# Side-chain replacements in a minibinder against CbiE

The target is the CbiE subunit of precorrin-6y C5,15-methyltransferase (decarboxylating) from an uncultured Porphyromonas species, possibly a single domain of it.

Target sequence: MPIRLLTLQALELPKRSVMWDVGFCTGSISIEAKLCFPNLDIVSFEIRQECERLMDINSHRFGAPGIETVMGDFTEIDISSFPAPDAVFIGGHGGKLREIIGKLVGVMRPGGTIVFNSVSDESRAMFEDAAREFSLNLHMERRIALDDYNPITIMKGDL

Starting minibinder: MTREQVEQIFDLYVLDFGLFNIEEIANVVVDNFKDDLGSEEEIEEVKSILEELLQEEKERLEQ

Modelled complex:
């Protein structure tokens, strides 16, 4: 489980008050964050209806109540009514990574962070371009091994 | 995509799965990054690897 643990570390959760999970998929990041930090406020967004059932089952199975689940397209949802985040994980973006980051920068607390795990050179470049456009301080972590050719990259953009 | 990379994706997205539908879980996980995959053949290969990993995890949990 090293990549999930490294992802959670990049969010710096001990100092955070509100985490958003954009594209929560199976709920894994939201649930583990809630289990480790029961007082963390978590709002989790996902467009795919089948993922709502997965989050419900998994959060009950692991005893992680209190994650606020929001179904819909993140780029179209009115996010002004939710607590402003100081940590965001982007778990899925549907090709809209720039638009998602631009919307997040408009609402995030100062000193917050955005974490994204890239699985391709294309998605890495998209995050880099968005970080440059929105003036985020970009950090990248990759595993260094002799035989790693295309590692998954943990990308972090600080406000 | 190598099996090793798919194992990292499994680690990221699969905290502990429900025992209800391995195919459904694999579908939602692979769908999350399908635009980063180069072909339908690669999508199906990654999905198949994810299903194997899910089956192995199910067996470990039932021991």
């Amino acid at each position: 489980m090293p990549i999930r643990l490294l992802t959670l570390q990049a969010l710096e959760l001990p100092k955070r008050s509100v985490m958003w999970d954009v594209g929560f998929c199976t709920g894994s990041i939201s649930i583990e964050a809630k289990l480790c930090f029961p007082n963390l406020d978590i709002v989790s967004f996902e467009i795919r209806q089948e993922c709502e059932r997965l989050m419900d089952i998994n959060s009950h199975r692991f005893g992680a109540p209190g994650i606020e689940t929001v179904m819909g397209d993140f780029t179209e949802i009115d996010i002004s009514s939710f607590p402003a985040p100081d940590a965001v994980f982007i778990g899925g973006h549907g090709g809209k990574l720039r638009e998602i980051i631009g919307k997040l920068v408009g609402v995030m607390r100062p000193g917050g962070t955005i974490v994204f795990n890239s699985v391709s050179d294309e998605s890495r470049a998209m995050f880099e371009d968005a970080a440059r456009e929105f003036s985020l301080n970009l950090h990248m972590e990759r595993r260094i091994a002799l035989d790693d050719y295309n590692p998954i990259t943990i990308m972090k953009g600080d406000l | 995509m190598t099996r090793e990379q798919v194992e990292q994706i499994f680690d990221l997205y699969v905290l502990d799965f429900g025992l209800f539908n391995i195919e459904e879980i694999a579908n939602v996980v692979v769908d999350n990054f399908k635009d980063d995959l180069g072909s339908e053949e690669e999508i199906e290969e990654v999905k198949s690897i994810l299903e194997e990993l899910l089956q192995e995890e199910k067996e470990r949990l039932e021991q």

All structures and binding effects described here are computed rather than measured.

## The central loop and its flanking helices

If L15M, G18T and N32Q are introduced into the starting binder, predicted binding improves. In the loop, M15 keeps the leucine's contacts with target S28, I31 and F62 and also reaches N58, while T18 forms a hydrogen bond to target R61, which the glycine only grazed. In helix 2, Q32 retains the asparagine's bonds to target R48 and the G91 backbone and adds one to the G23 backbone. Longer reach may help, but no replacement can be credited alone. This candidate becomes the template, the best design so far and the basis for further changes.

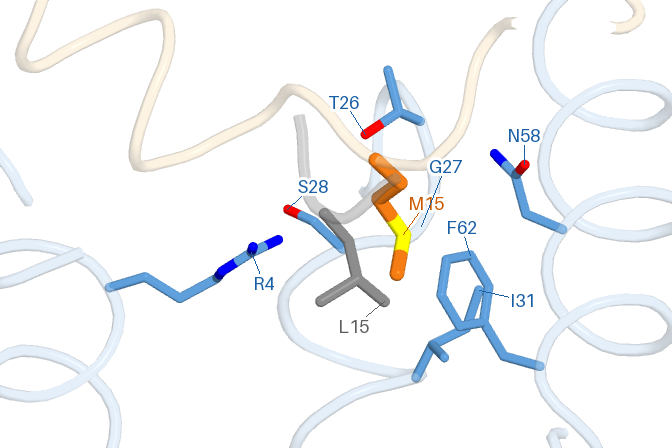
L15M near target R4, S28, I31, N58 and F62, with the old side chain in gray, the new in orange and target residues in blue. In every panel, a dashed line is a polar contact in that particular model; a bond that most other predictions lack is treated as absent in the text.

Scored against the template, M15R is inconsequential for predicted binding. The arginine gives up the methionine's packing and keeps only a backbone hydrogen bond, newly made to target R4. Fresh contacts near the binder's N-terminus may compensate. The template keeps M15.

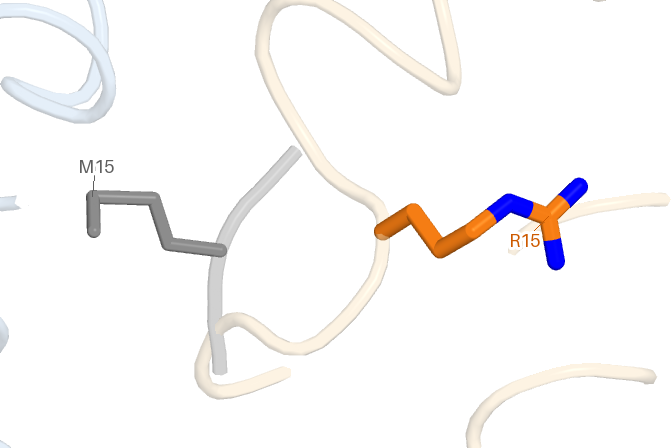
M15R, with the old binder laid onto the new pose and no target residue near enough to draw.

By the model's reckoning, Y13T binds as well as the template, which stays unchanged. This helix 1 position loses its packing on target C25 and its bond to the G91 backbone, but its own backbone still bonds to target T26. The ring appears dispensable.

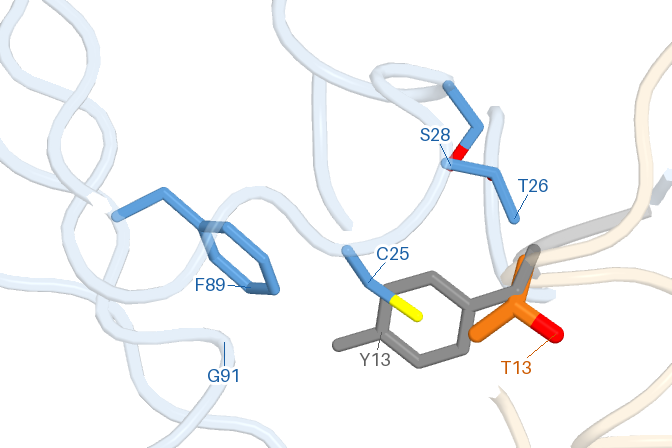
Y13T beside target C25, T26, S28, F89 and G91.

If Q32W, D35T and D36S enter helix 2 together, predicted binding is severely impaired, and the candidate is dropped. It cannot be placed on the target with confidence. In the template, Q32 bonds to target G23, G91 and R48, D35 to the G95 backbone, and D36 to S120. Tryptophan may be too bulky for the glutamine's site, although the other replacements could contribute.

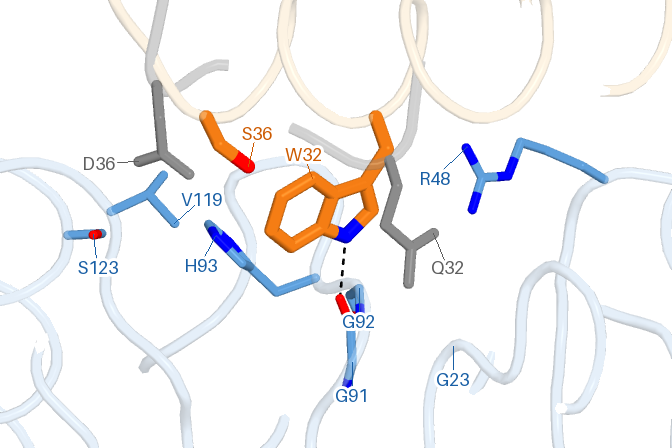
Q32W and D36S among target G23, R48, G91, G92, V119 and S123.

Q32E alone is also judged strongly detrimental in the prediction and is rejected. Glutamate forms a salt bridge with target R48 and a bond to the G92 backbone, but loses the bonds to G23 and G91 and lies close to target E46. Charge repulsion and the loss of the amide's hydrogen-bond donor probably outweigh the salt bridge.

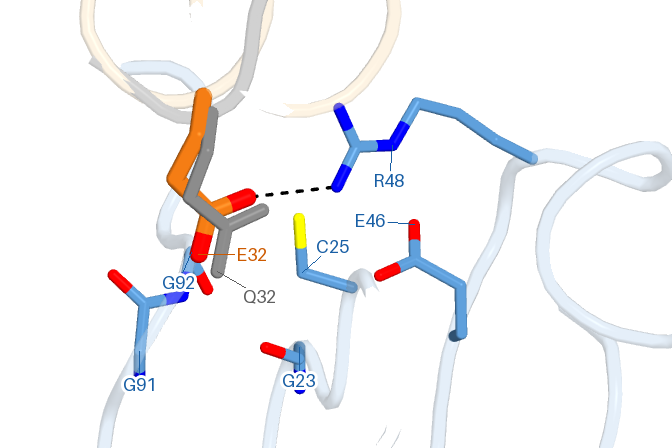
Q32E with target G23, C25, E46, R48, G91 and G92.

## Helix 1 and the two ends of the target chain

The model rates E4D level with the template, so E4 stays. The glutamate sits near the like charge of target D147, and the shorter aspartate only brushes that residue. Withdrawing the acid a little brings no evident benefit.

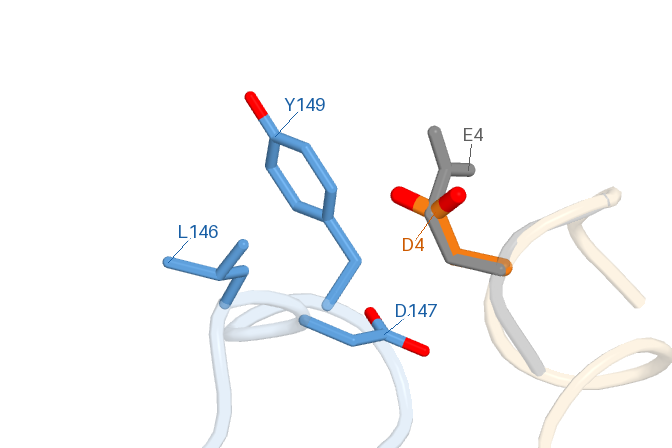
E4D near target L146, D147 and Y149.

If D11M is introduced, predicted binding does not change, and D11 is retained. The aspartate bonds to the backbone of target M1, I3 and R4, whereas methionine makes only glancing contact with I3 and R4. Those bonds seem less important than they look, or a new backbone bond from binder L12 to target R4 offsets their loss.

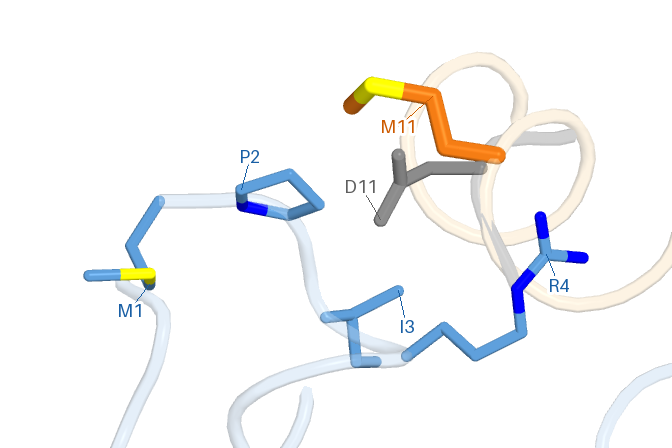
D11M beside target M1, P2, I3 and R4.

For L12K, the computed verdict is a large loss, and the template stands. Leucine packs against target R4, I29 and N117. Lysine shifts toward target I3 and F89 and bonds to N117, but leaves I29. The likely cost is placing a positive charge in largely nonpolar surroundings close to target R4.

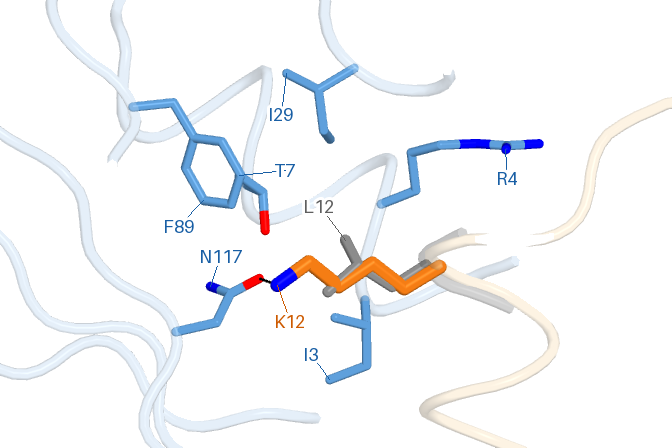
L12K among target I3, R4, T7, I29, F89 and N117.

By the model's reckoning, D11I is a weaker binder than the template and is set aside. Isoleucine still rests on target M1 and I3 but lacks the aspartate's hydrogen bonds. Since methionine loses these without penalty, the cause may instead be the β-branched shape, which is less comfortable in a helix.

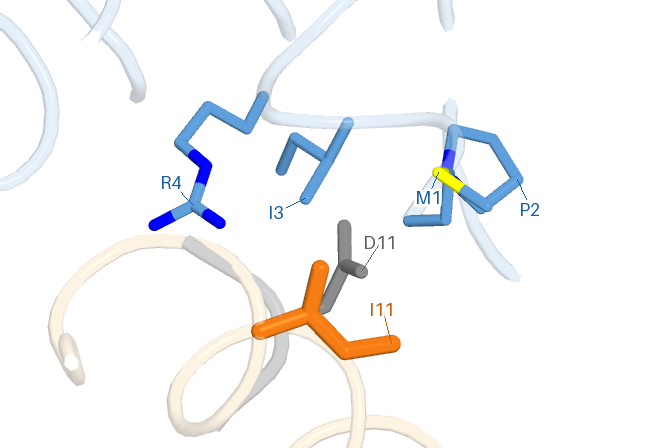
D11I beside target M1, P2, I3 and R4.

## Helices 1 and 2 and the loop between them

If Q5E, I25Q and F33P are combined, predicted binding falls sharply, with no reliable placement, and none is kept. In the template, Q5 bonds to the backbone of target N150 and packs on P151, I25 skims target L54, and F33 covers target V119. Proline could disrupt helix 2, but its effect is not isolated.

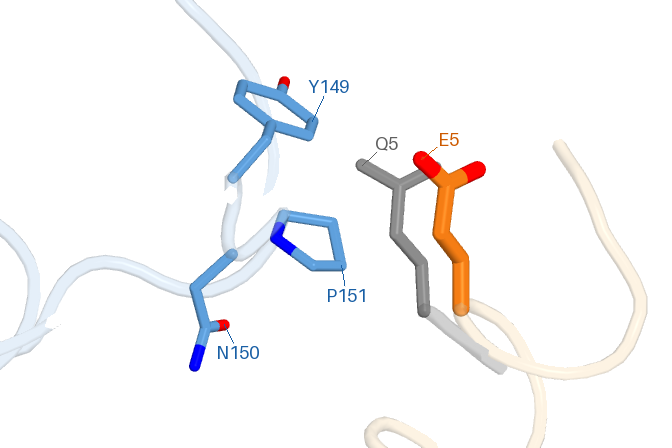
Q5E near target Y149, N150 and P151.

The candidate with D11N, D16S and F33E is likewise predicted to be far worse and is discarded. Its position on the target is uncertain, so only the old contacts offer clues. Serine cannot reproduce the salt bridge from loop residue D16 to target R61, and glutamate would bring a charge to the nonpolar target V119. Either could matter, as could altering D11's bonds to the target's N-terminus.

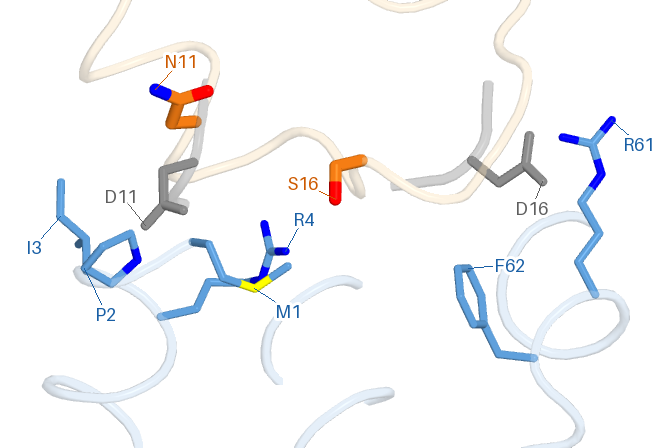
D11N and D16S with target M1, I3, R4, R61 and F62.

The model finds V29E weaker than the template, which keeps its valine. Both side chains make only marginal contact with target C25 and T26, so the direct contacts do not explain the result. Binder F33 loses its packing on target V119, hinting at an indirect shift in helix 2.

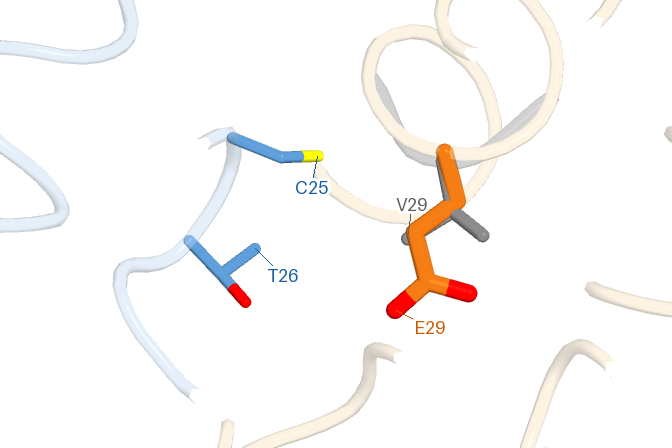
V29E beside target C25 and T26.

If Q5E, D11V and M15Y are introduced, predicted binding is impaired, and the template is unchanged. Y15 preserves the methionine's packing, extends it to target R4 and bonds to target E32. However, E5 loses the bond to the target N150 backbone, and V11 loses the aspartate's side-chain bonds. The result fits a penalty for β-branching at position 11 without establishing it.

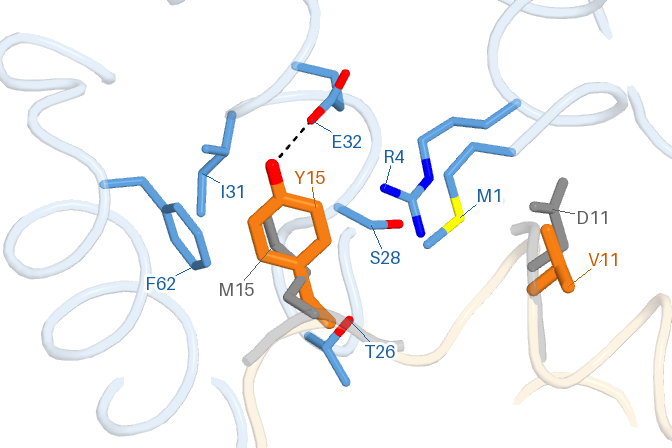
M15Y and D11V with target M1, R4, S28, I31, E32 and F62.

F33H is scored as inconsequential for predicted binding and is not adopted. Histidine lies against target V119 as phenylalanine does, suggesting that a smaller, more polar ring can serve here.

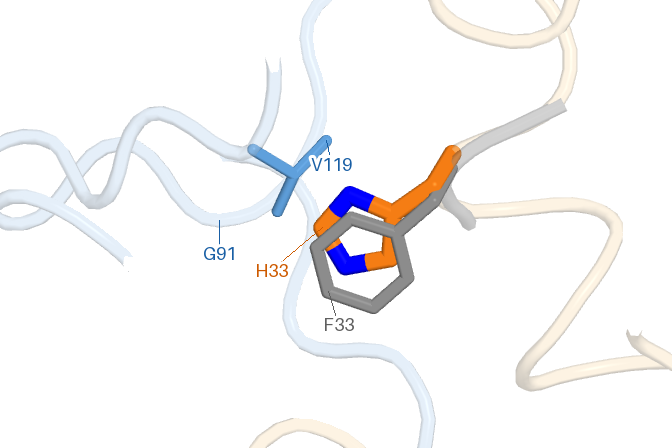
F33H near target G91 and V119.

By the model's reckoning, the candidate with N21S, Q32N and I43V matches the template, which remains in place. Positions 21, in the loop, and 43, in helix 3, have no lasting target contact before or after. N32 loses the bond to target G23 but keeps those to R48 and G91. Either neutral amide seems adequate, so the first candidate's gain need not have come from N32Q.

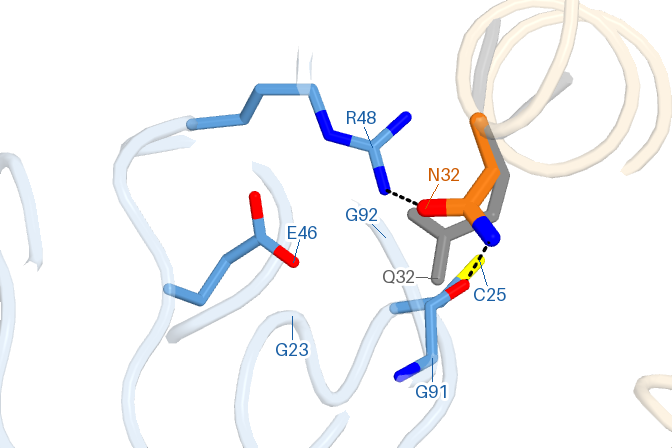
Q32N with target G23, C25, E46, R48, G91 and G92.

## Helix 1 and the contacts around target V119

If E4N is introduced, predicted binding improves, and this candidate becomes the template. Asparagine donates a hydrogen bond to target D147, where glutamate presented a like charge. Because the similarly sized aspartate brings no gain, exchanging the acid for a neutral amide is the probable cause.

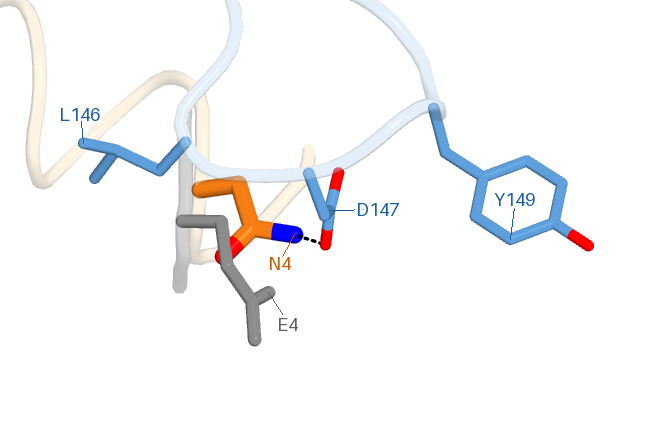
E4N near target L146, D147 and Y149.

Adding Q8N, F17P and F33Y earns a beneficial verdict in the prediction, and all three are carried forward. N8 still packs on target I152 but loses the glutamine's bond to its backbone. Y33 keeps the contact with target V119, and position 17 stays clear of the target. Binder I25 now packs on target L54, while T18 loses its bond to target R61. These contacts do not account for the gain; proline might stiffen the loop, but it is never tested alone.

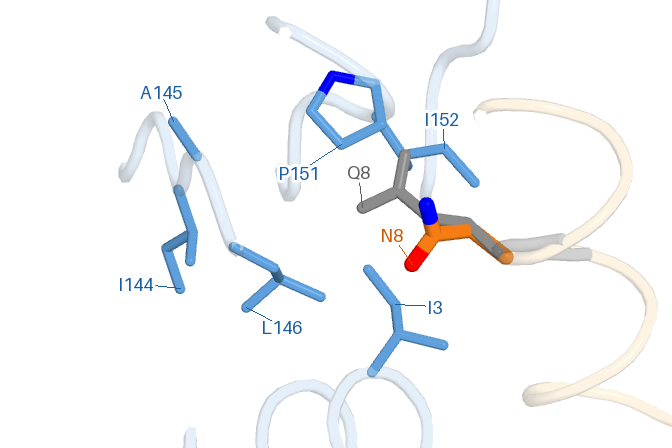
Q8N with target I3, I144, L146, P151 and I152.

The model rates the candidate with I9L, L12Y and D16S far weaker than this template, and it is rejected. No dependable complex emerges. Binder I9 only grazes target V119 and I152, whereas L12 packs on target R4 and I29 and D16 pairs with target R61. Crowding by tyrosine and loss of the salt bridge are both plausible causes.

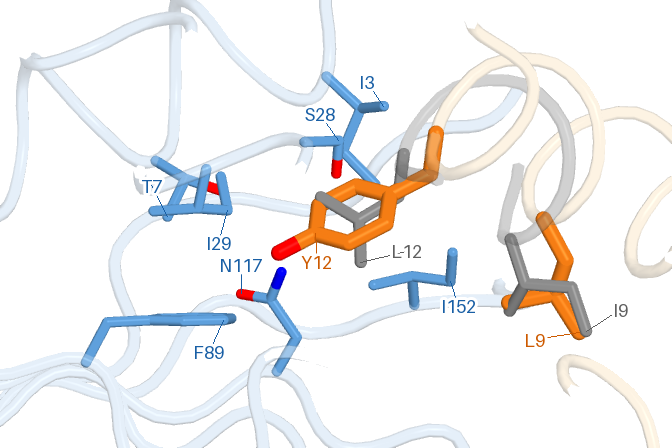
L12Y and I9L among target I3, T7, I29, F89, N117 and I152.

If L12Y, D16K and Y33M are introduced, predicted binding is again severely impaired, with no trustworthy placement, and the template stands. Tyrosine may overfill the leucine's site by target I29, lysine would put a positive charge where D16 meets target R61, and methionine removes the ring lying on target V119. Their effects cannot be separated.

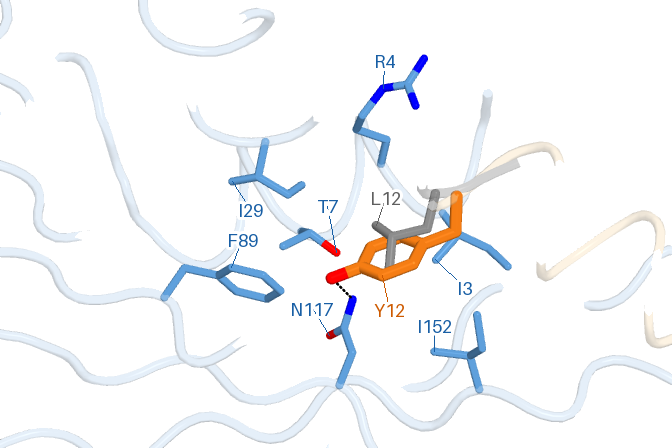
L12Y among target I3, R4, T7, I29, F89 and N117.

## The resulting interface

The best design carries E4N, Q8N, L15M, F17P, G18T, N32Q and F33Y. It is predicted to bind far better than the starting design, through a confidently modelled interface.

Its sequence: MTRNQVENIFDLYVMDPTLFNIEEIANVVVDQYKDDLGSEEEIEEVKSILEELLQEEKERLEQ

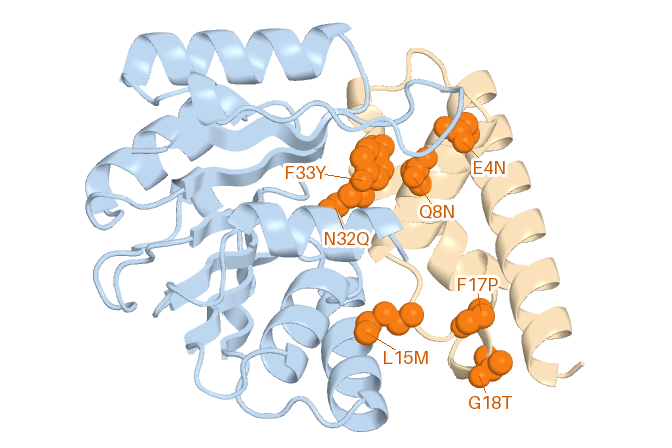
The whole final complex, with the target pale blue, the binder pale orange and side chains that differ from the start as orange spheres.

The predictions favor leucine at binder position 12, against target R4 and I29, and a neutral amide at 32, bonding to target R48 and the G91 backbone. They also favor asparagine over an acid at 4, near target D147, although its hydrogen bond is not seen in the final model. Aspartate at 16, facing target R61, appears worth keeping, but is only ever replaced alongside other residues. Rings at 33 suit target V119, and methionine at 15 packs on target I31 and F62, although positions 13 and 15 tolerate lost packing.

Other contacts persist without being tested individually: binder F20 on target L54 and I57, the salt bridges from binder E24 and D31 to target R53 and R48, and the bonds from binder D35 and D36 to target G95 and S120. The predictions argue against lysine at 12, glutamate at 29 or 32, and isoleucine at 11. With less certainty, they also disfavor bulky aromatics at 12 or 32, valine at 11, and proline within helix 2.